The target is a DUF3037 domain-containing protein from Bacteroidota, and the binder is a 124-residue nanobody.

Target sequence: MQEKNLYEYAIIRLLPNVEREEFLNVGLILFCKHKKFIKVAFEVDENRLKAFATIDVDFIKRNLLAFQQIANADKDAGLVATFDLPSRFRWLTAMRSSMIQTSRPHPGMCADLEKTFDRIYAQLVSQMEE

Starting nanobody: QVQLVESGGGLVQAGDSLTLSCAASGRTRRTRTMGWFRQHPGKEREFVASIYRSAPGTYYADSVKGRFTISRDDVKNMVYLQMNSLKPEDTAVYYCAAARGFSDKMKVDDVAYWGQGTQVTVSS

Predicted complex (target, then binder):
């Protein structure tokens, strides 16, 4: 019987004006408690962002980096980065008043977390198909 | 359709520093991870370091962590490997590598494109 891992993923979204509820998908976070796995990746296309809204691209990059640092428990990323892994995931996916938010978490089962991350990223985040 | 060209190899003394460069050309938008492997005489290629091309993320083999730094210039499509405190056991052919996915520790099978390699020799 092949080992299966229960995971949750959420799409990372950029909302230039939170009140308008307009967003671009810019990244992915994926979490598996039993394997102590968390992974964040994102891609910033400056031309796409500037066509979407008047945006400080460097500010957006810093906020996405901070999101990733919190997920990874980097010691310089503030109080939330000191939380345990499930708590970091829940906090990151519950944010609603920031320009960087996520979709609701979506559960799934897989044998290979890294391959699953890449597959979901390609399907739901990437603008170019291979 | 992606071409990788390494430069910067050579002969140095133990304790010296050296910077390797990798110029990428072609359809580089489809490669999300760039990195370096090395091959000691008679051995298989081993992972050295990797970096995500358009996102934060750097990863190192344990044997080089703290001594080597990988960096990039996305405008020039360049990847660099700064090698400090070089040891004779760092002697190898160094290969630039590119993978399509987000690969924190690349395996040889993940690599879609290889460079031709550049020799680094560290004498005692």
């Amino acid at each position: 019987m092949q080992e299966k891992n229960l995971y949750e993923y959420a799409i990372i979204r950029l909302l230039p004006n939170v009140e308008r509820e307009e967003f671009l998908n810019v990244g992915l976070i994926l979490f598996c408690k039993h394997k102590k796995f968390i992974k964040v990746a994102f891609e910033v296309d400056e031309n796409r962002l500037k066509a979407f809204a008047t945006i400080d691209v460097d500010f957006i990059k810093r906020n996405l980096l901070a999101f990733q640092q919190i997920a990874n428990a980097d010691k310089d990323a503030g109080l939330v980065a000191t939380f345990d892994l499930p708590s970091r995931f829940r906090w990151l996916t519950a944010m609603r008043s920031s320009m960087i938010q996520t979709s609701r978490p979506h559960p799934g089962m897989c044998a290979d977390l890294e391959k699953t991350f890449d597959r979901i990223y390609a399907q739901l985040v990437s603008q170019m198909e291979e | 359709q992606v071409q990788l060209v390494e430069s910067g190899g050579g002969l140095v003394q133990a304790g010296d520093s050296l910077t390797l460069s990798c110029a990428a050309s072609g359809r580089t938008r489809r490669t999300r991870t760039m990195g370096w492997f090395r091959q000691h005489p008679g051995k298989e290629r081993e992972f050295v370091a990797s970096i995500y091309r358009s996102a934060p993320g750097t990863y190192y083999a344990d044997s080089v962590k703290g001594r080597f730094t990988i960096s990039r210039d996305d405008v020039k499509n360049m990847v660099y490997l700064q090698m400090n405190s070089l040891k004779p056991e760092d002697t190898a052919v160094y290969y630039c590598a590119a993978a399509r996915g987000f690969s924190d520790k690349m395996k040889v099978d993940d690599v879609a494109y290889w460079g031709q390699g550049t020799q680094v020799t560290v004498s005692s």

Numbering runs sequentially along each chain, not by an antibody scheme. The target's site includes a strand from K39 to F42, the adjoining E43, helical residues such as L65, E114, D118 and Y121, and the C-terminal tail. All structures and binding changes here are model predictions, not measurements.

At the start, the nanobody's CDR1 rests R29 on target M128, while R32 meets target E43, Y121 and S126. In CDR2, P56 lies against target F42 and L65. In CDR3, F102 sits among target A41, E43 and Y121, and D104 is near target E114.

## Candidate 1: A55I

The mutation is A55I, in CDR2, and the predicted hold on the target is much tighter. Alanine only grazes target F42, whereas isoleucine packs against both A41 and F42, probably burying more nonpolar surface.

Elsewhere, binder F102 trades target E43 for F117, and binder D104 gains a salt bridge to target K39. Binder R32 loses its bridge to target E43, and binder P56 leaves target F42. This candidate becomes the working design.

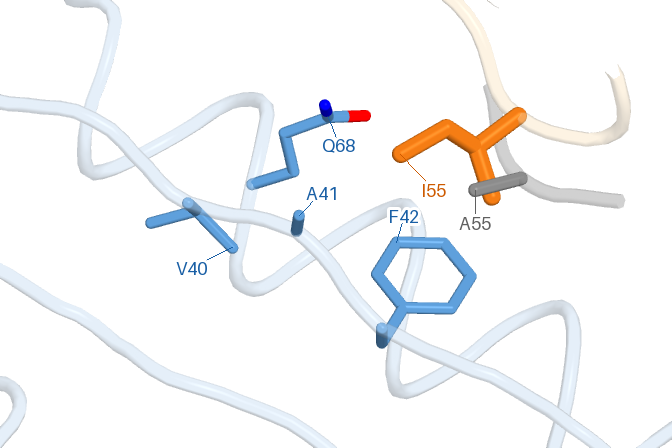
A55I beside target A41 and F42, with the old side chain gray, the new one orange and target residues blue. Only one of the repeated predictions is pictured each time, with dashes for its possible hydrogen bonds; some don't hold up in repeat predictions, and the text doesn't count them.

## Candidate 2: R32M

Taken on its own, R32M appears to strongly disfavor predicted binding. This CDR1 arginine lies against target Y121 and hydrogen-bonds to target S126. Methionine lacks arginine's polar tip, which may be the trouble, although the variant cannot be placed reliably. R32 stays.

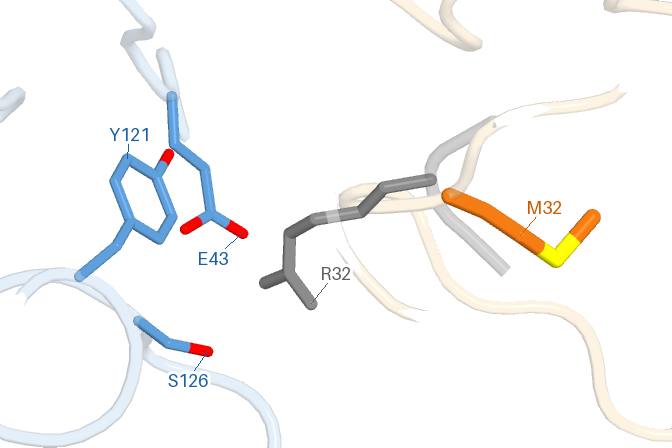
R32M laid onto the earlier pose, near target E43, Y121 and S126.

## Candidate 3: Y52E+I55W

CDR2 receives Y52E+I55W, and the computed outcome is a steep decline. Binder Y52 lightly touches target K39, while binder I55 covers target A41 and F42. Tryptophan may be too bulky there, but no credible pose emerges, and this pair alone cannot apportion the blame. Neither mutation is kept.

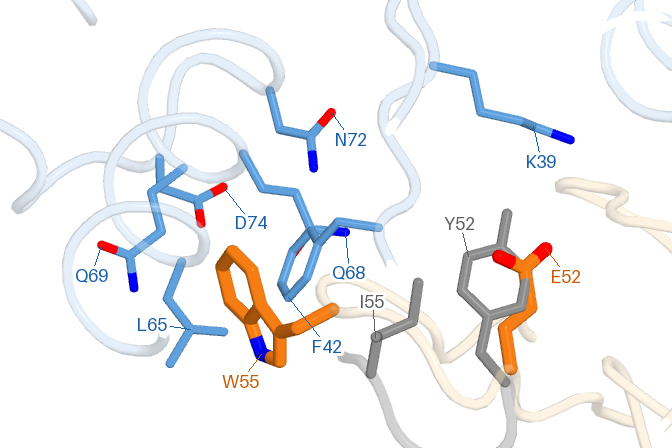
Y52E+I55W laid onto the earlier pose, with target K39, F42, L65 and Q68.

## Candidate 4: R30H+I55V

With R30H+I55V, the modelled hold is far looser. R30, in CDR1, lies along target M128 and E129 and hydrogen-bonds to the latter's backbone. Both replacements are shorter and might fail to reach their partners, but the new arrangement is uncertain. Both are dropped.

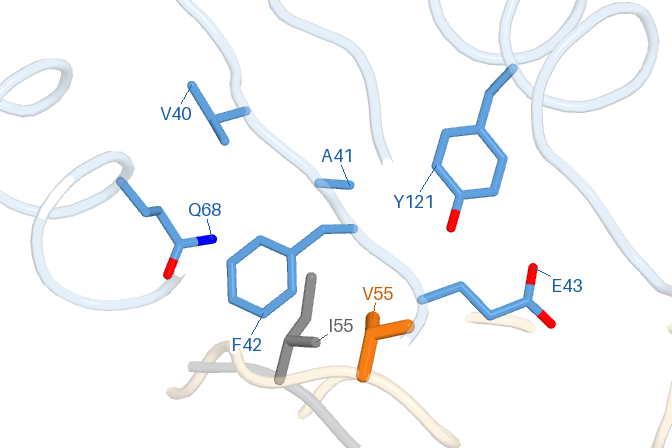
I55V with target V40, A41, F42 and their neighbors.

## Candidate 5: D110W

By itself, D110W is predicted to work heavily against binding. This CDR3 aspartate has no steady partner on the target, and the tryptophan variant finds no dependable pose. The contacts do not explain the loss, and D110 remains.

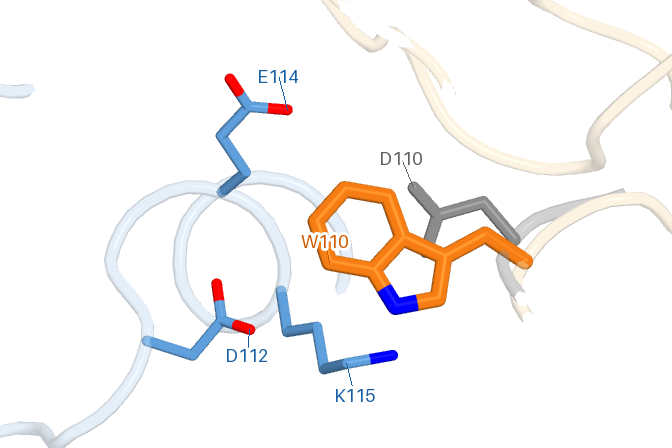
D110W laid onto the earlier pose, near target D112, E114 and K115.

## Candidate 6: R27K+R32T

CDR1 takes R27K+R32T, and predicted binding falls sharply. Neither residue at binder position 27 makes a lasting contact. The nanobody docks differently, with T32 against target Q127 where arginine meets Y121 and S126. Lost reach at position 32 is a plausible cause, though it is not isolated here. The pair is discarded.

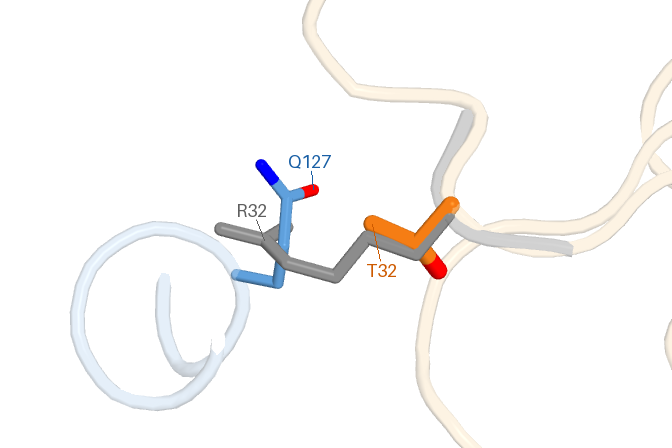
R32T near target Q127, with the old binder laid onto the new pose.

## Candidate 7: Y52E

The mutation is Y52E alone, and the expected hold is much looser. Tyrosine brushes target K39, so glutamate might seem a natural salt-bridge partner, yet no convincing complex forms. The ring may matter more than its light contact suggests, and it stays. Candidate 3's decline therefore need not come from its tryptophan.

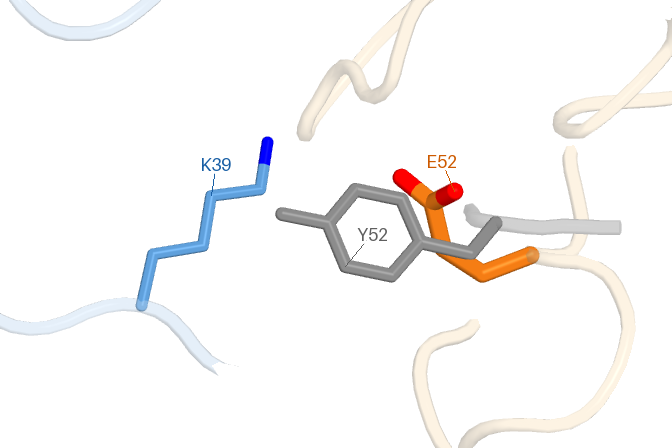
Y52E beside target K39.

## Candidate 8: I55P

On its own, I55P appears very unfavorable for modelled binding. The packing on target A41 and F42 gives way to an uncertain pose. Proline offers less reach and restricts the backbone, either of which could disturb CDR2. The working design keeps I55.

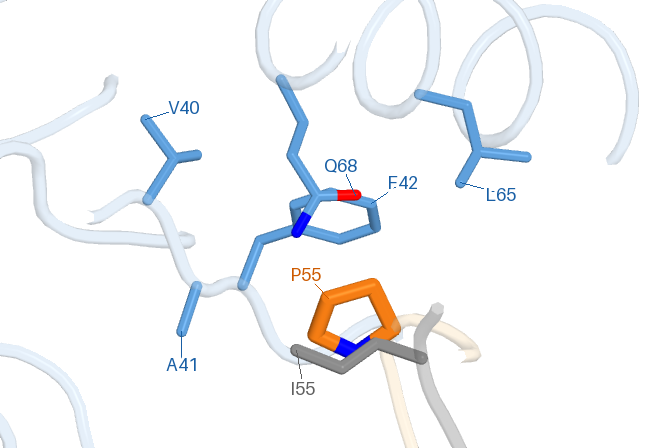
I55P with target A41, F42, L65 and Q68.

## Candidate 9: S103G

S103G is made in CDR3, and the outcome is a decline in predicted binding. Serine and glycine both just skim target K39 and E114. Binder R30 and R32 gain salt bridges to target E130 and E43 respectively, and binder Y52 gains a hydrogen bond to target K39.

Extra contacts, then, do not guarantee a better design. Glycine's flexibility may cost more than they return, and S103 is retained.

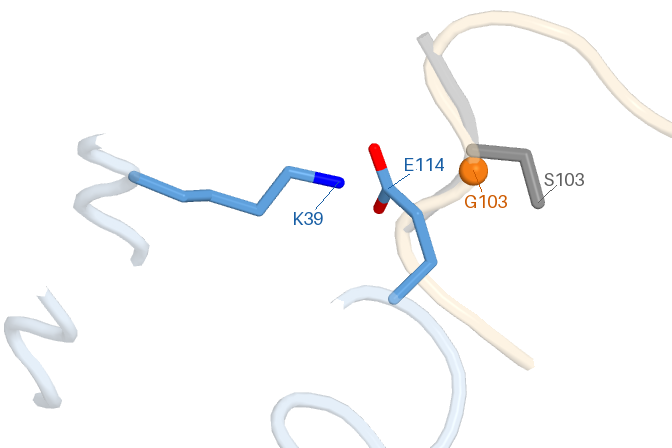
S103G near target K39 and E114.

## Candidate 10: I55Q+S103A

Under I55Q+S103A, the computed grip is far weaker. Binder Q55 still meets target A41 and F42 and adds a hydrogen bond to F42's backbone, while binder A103 grazes only target K39. Binder R30 gains a salt bridge to target E130, but binder P56 loses a backbone hydrogen bond to target Q68, and binder D104 loses its bridge to target K39.

A polar amide may suit the nonpolar patch poorly, though either mutation could be responsible. Neither goes forward.

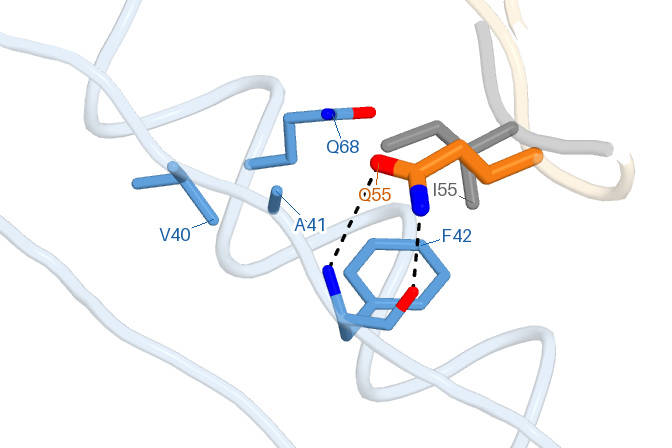
I55Q with target V40, A41, F42 and Q68.

## Candidate 11: D104K

Taken alone, D104K is expected to hurt binding badly. This CDR3 aspartate pairs with target K39 but sits close to the like-charged target E114. Lysine could relieve that repulsion, yet would put a positive charge beside K39. The result suggests the existing bridge matters more, although there is no reliable pose to confirm it. D104 stays.

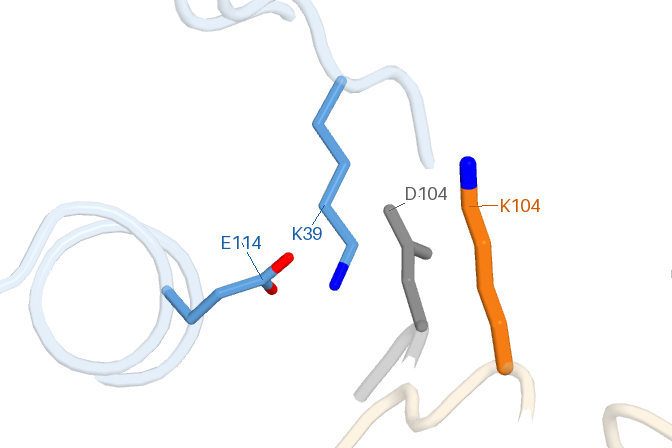
D104K near target K39 and E114.

## Candidate 12: I55L+F102Q

The binder receives I55L+F102Q, and modelled binding drops steeply, leaving no trustworthy pose. In the working design, F102 nestles against target A41, F117 and Y121 while its backbone hydrogen-bonds to target K39 and D118. Glutamine gives up the aromatic ring, and leucine changes the shape offered to target A41 and F42. Their effects cannot be separated, and both are set aside.

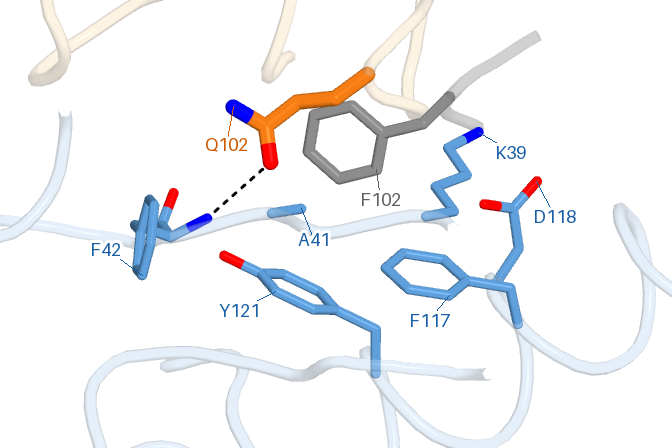
F102Q among target K39, A41, F117, D118 and Y121.

## Candidate 13: R32G

The mutation is R32G, and the predicted hold is far looser. Contacts with target Y121 and S126 vanish, and in a different pose the glycine's backbone hydrogen-bonds to target Q127. Together with the methionine and threonine variants, this suggests that arginine's length and polar tip help position CDR1. It is kept.

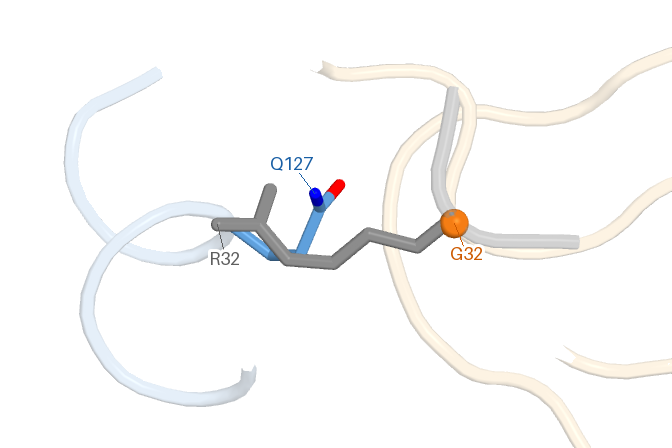
R32G near target Q127, with the old binder laid onto the new pose.

## Candidate 14: Y52N

Y52N alone appears to disfavor computed binding. The light touch on target K39 disappears and the pose shifts. Binder R32 and R53 gain salt bridges to target E43, but binder I55 leaves target A41, binder P56 loses its hydrogen bond to target Q68, and binder D104 its bridge to target K39.

As with glutamate, removing the ring may unsettle the surrounding interface. Y52 remains.

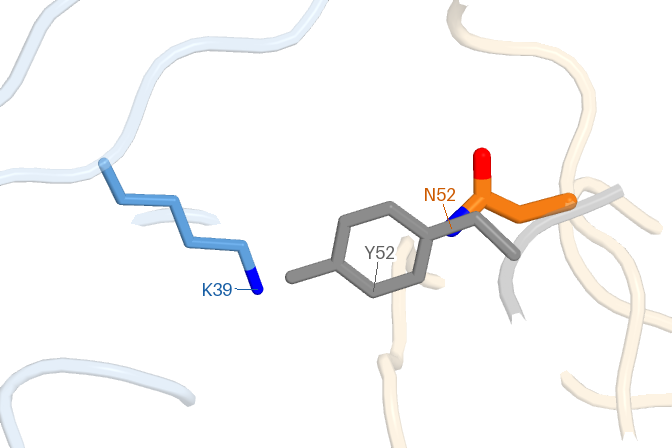
Y52N beside target K39.

## Candidate 15: R29M

R29M is introduced in CDR1, and the predicted result is a large decline. Arginine only brushes target M128, and methionine has no stable contact in a shifted pose. Losing a positive charge near the target's acidic tail may matter, but so faint a contact explains little. R29 is retained.

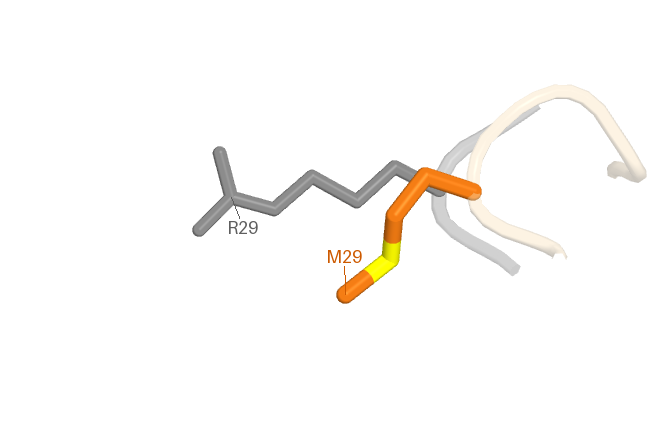
R29M, with the old binder laid onto the new pose and no target residue close enough to draw.

## Candidate 16: T31I+K105Y

With T31I+K105Y, the modelled hold is much tighter. Neither position 31 in CDR1 nor position 105 in CDR3 touches the target steadily, before or after, so direct contacts do not explain the gain. The mutations neighbor binder R32 and D104 and might steady those loops, but neither can be credited alone. Both enter the working design.

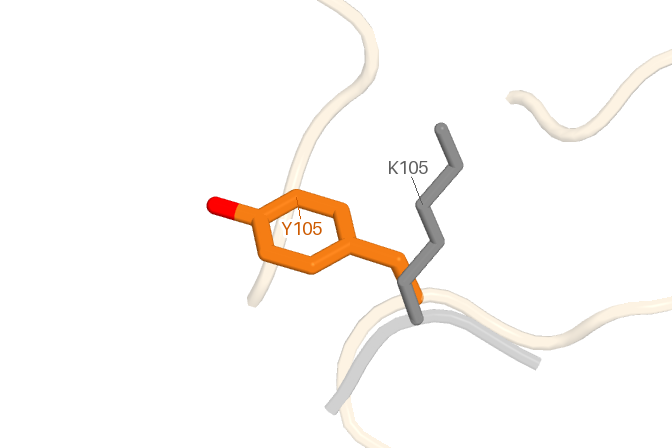
K105Y, with no target residue close enough to draw.

## The final design and what the target favors

The best design is A55I+T31I+K105Y. It is predicted to bind far better than the starting nanobody, with a confidently modelled interface.

Final nanobody: QVQLVESGGGLVQAGDSLTLSCAASGRTRRIRTMGWFRQHPGKEREFVASIYRSIPGTYYADSVKGRFTISRDDVKNMVYLQMNSLKPEDTAVYYCAAARGFSDYMKVDDVAYWGQGTQVTVSS

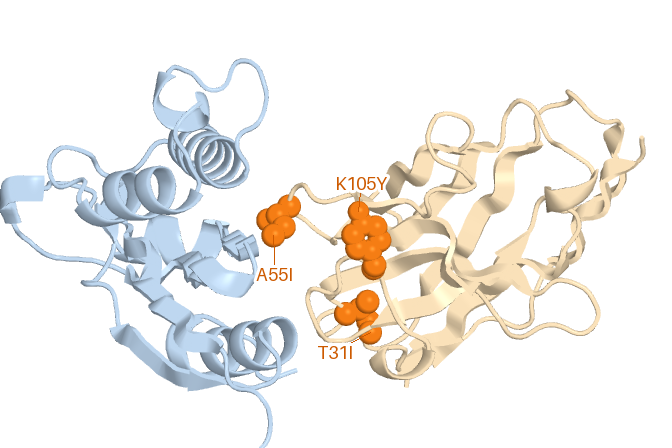
The final complex, with the target pale blue, the binder pale orange and the side chains changed by T31I, A55I and K105Y as orange spheres.

The predictions favor a nonpolar center: binder I55 on target A41 and F42, binder P56 on target L65 and Q68, and the aromatic binder F102 against target A41, F117 and Y121. Around it they favor long, positive side chains in CDR1, with R32 reaching target Y121 and S126, R29 meeting target M128 and pairing with E130, and R30 hydrogen-bonding to the target's backbone at E129 and E130. In CDR3, they favor an acidic D104 paired with target K39, its backbone bonded to target E114.

They also favor keeping binder Y52, S103 and D110, and taking I31 and Y105 together, despite little or no direct contact. What they discourage is proline at binder position 55, glycine at 103, a reversed charge at 104, removing the ring at 52, or replacing the arginines at 29 and 32.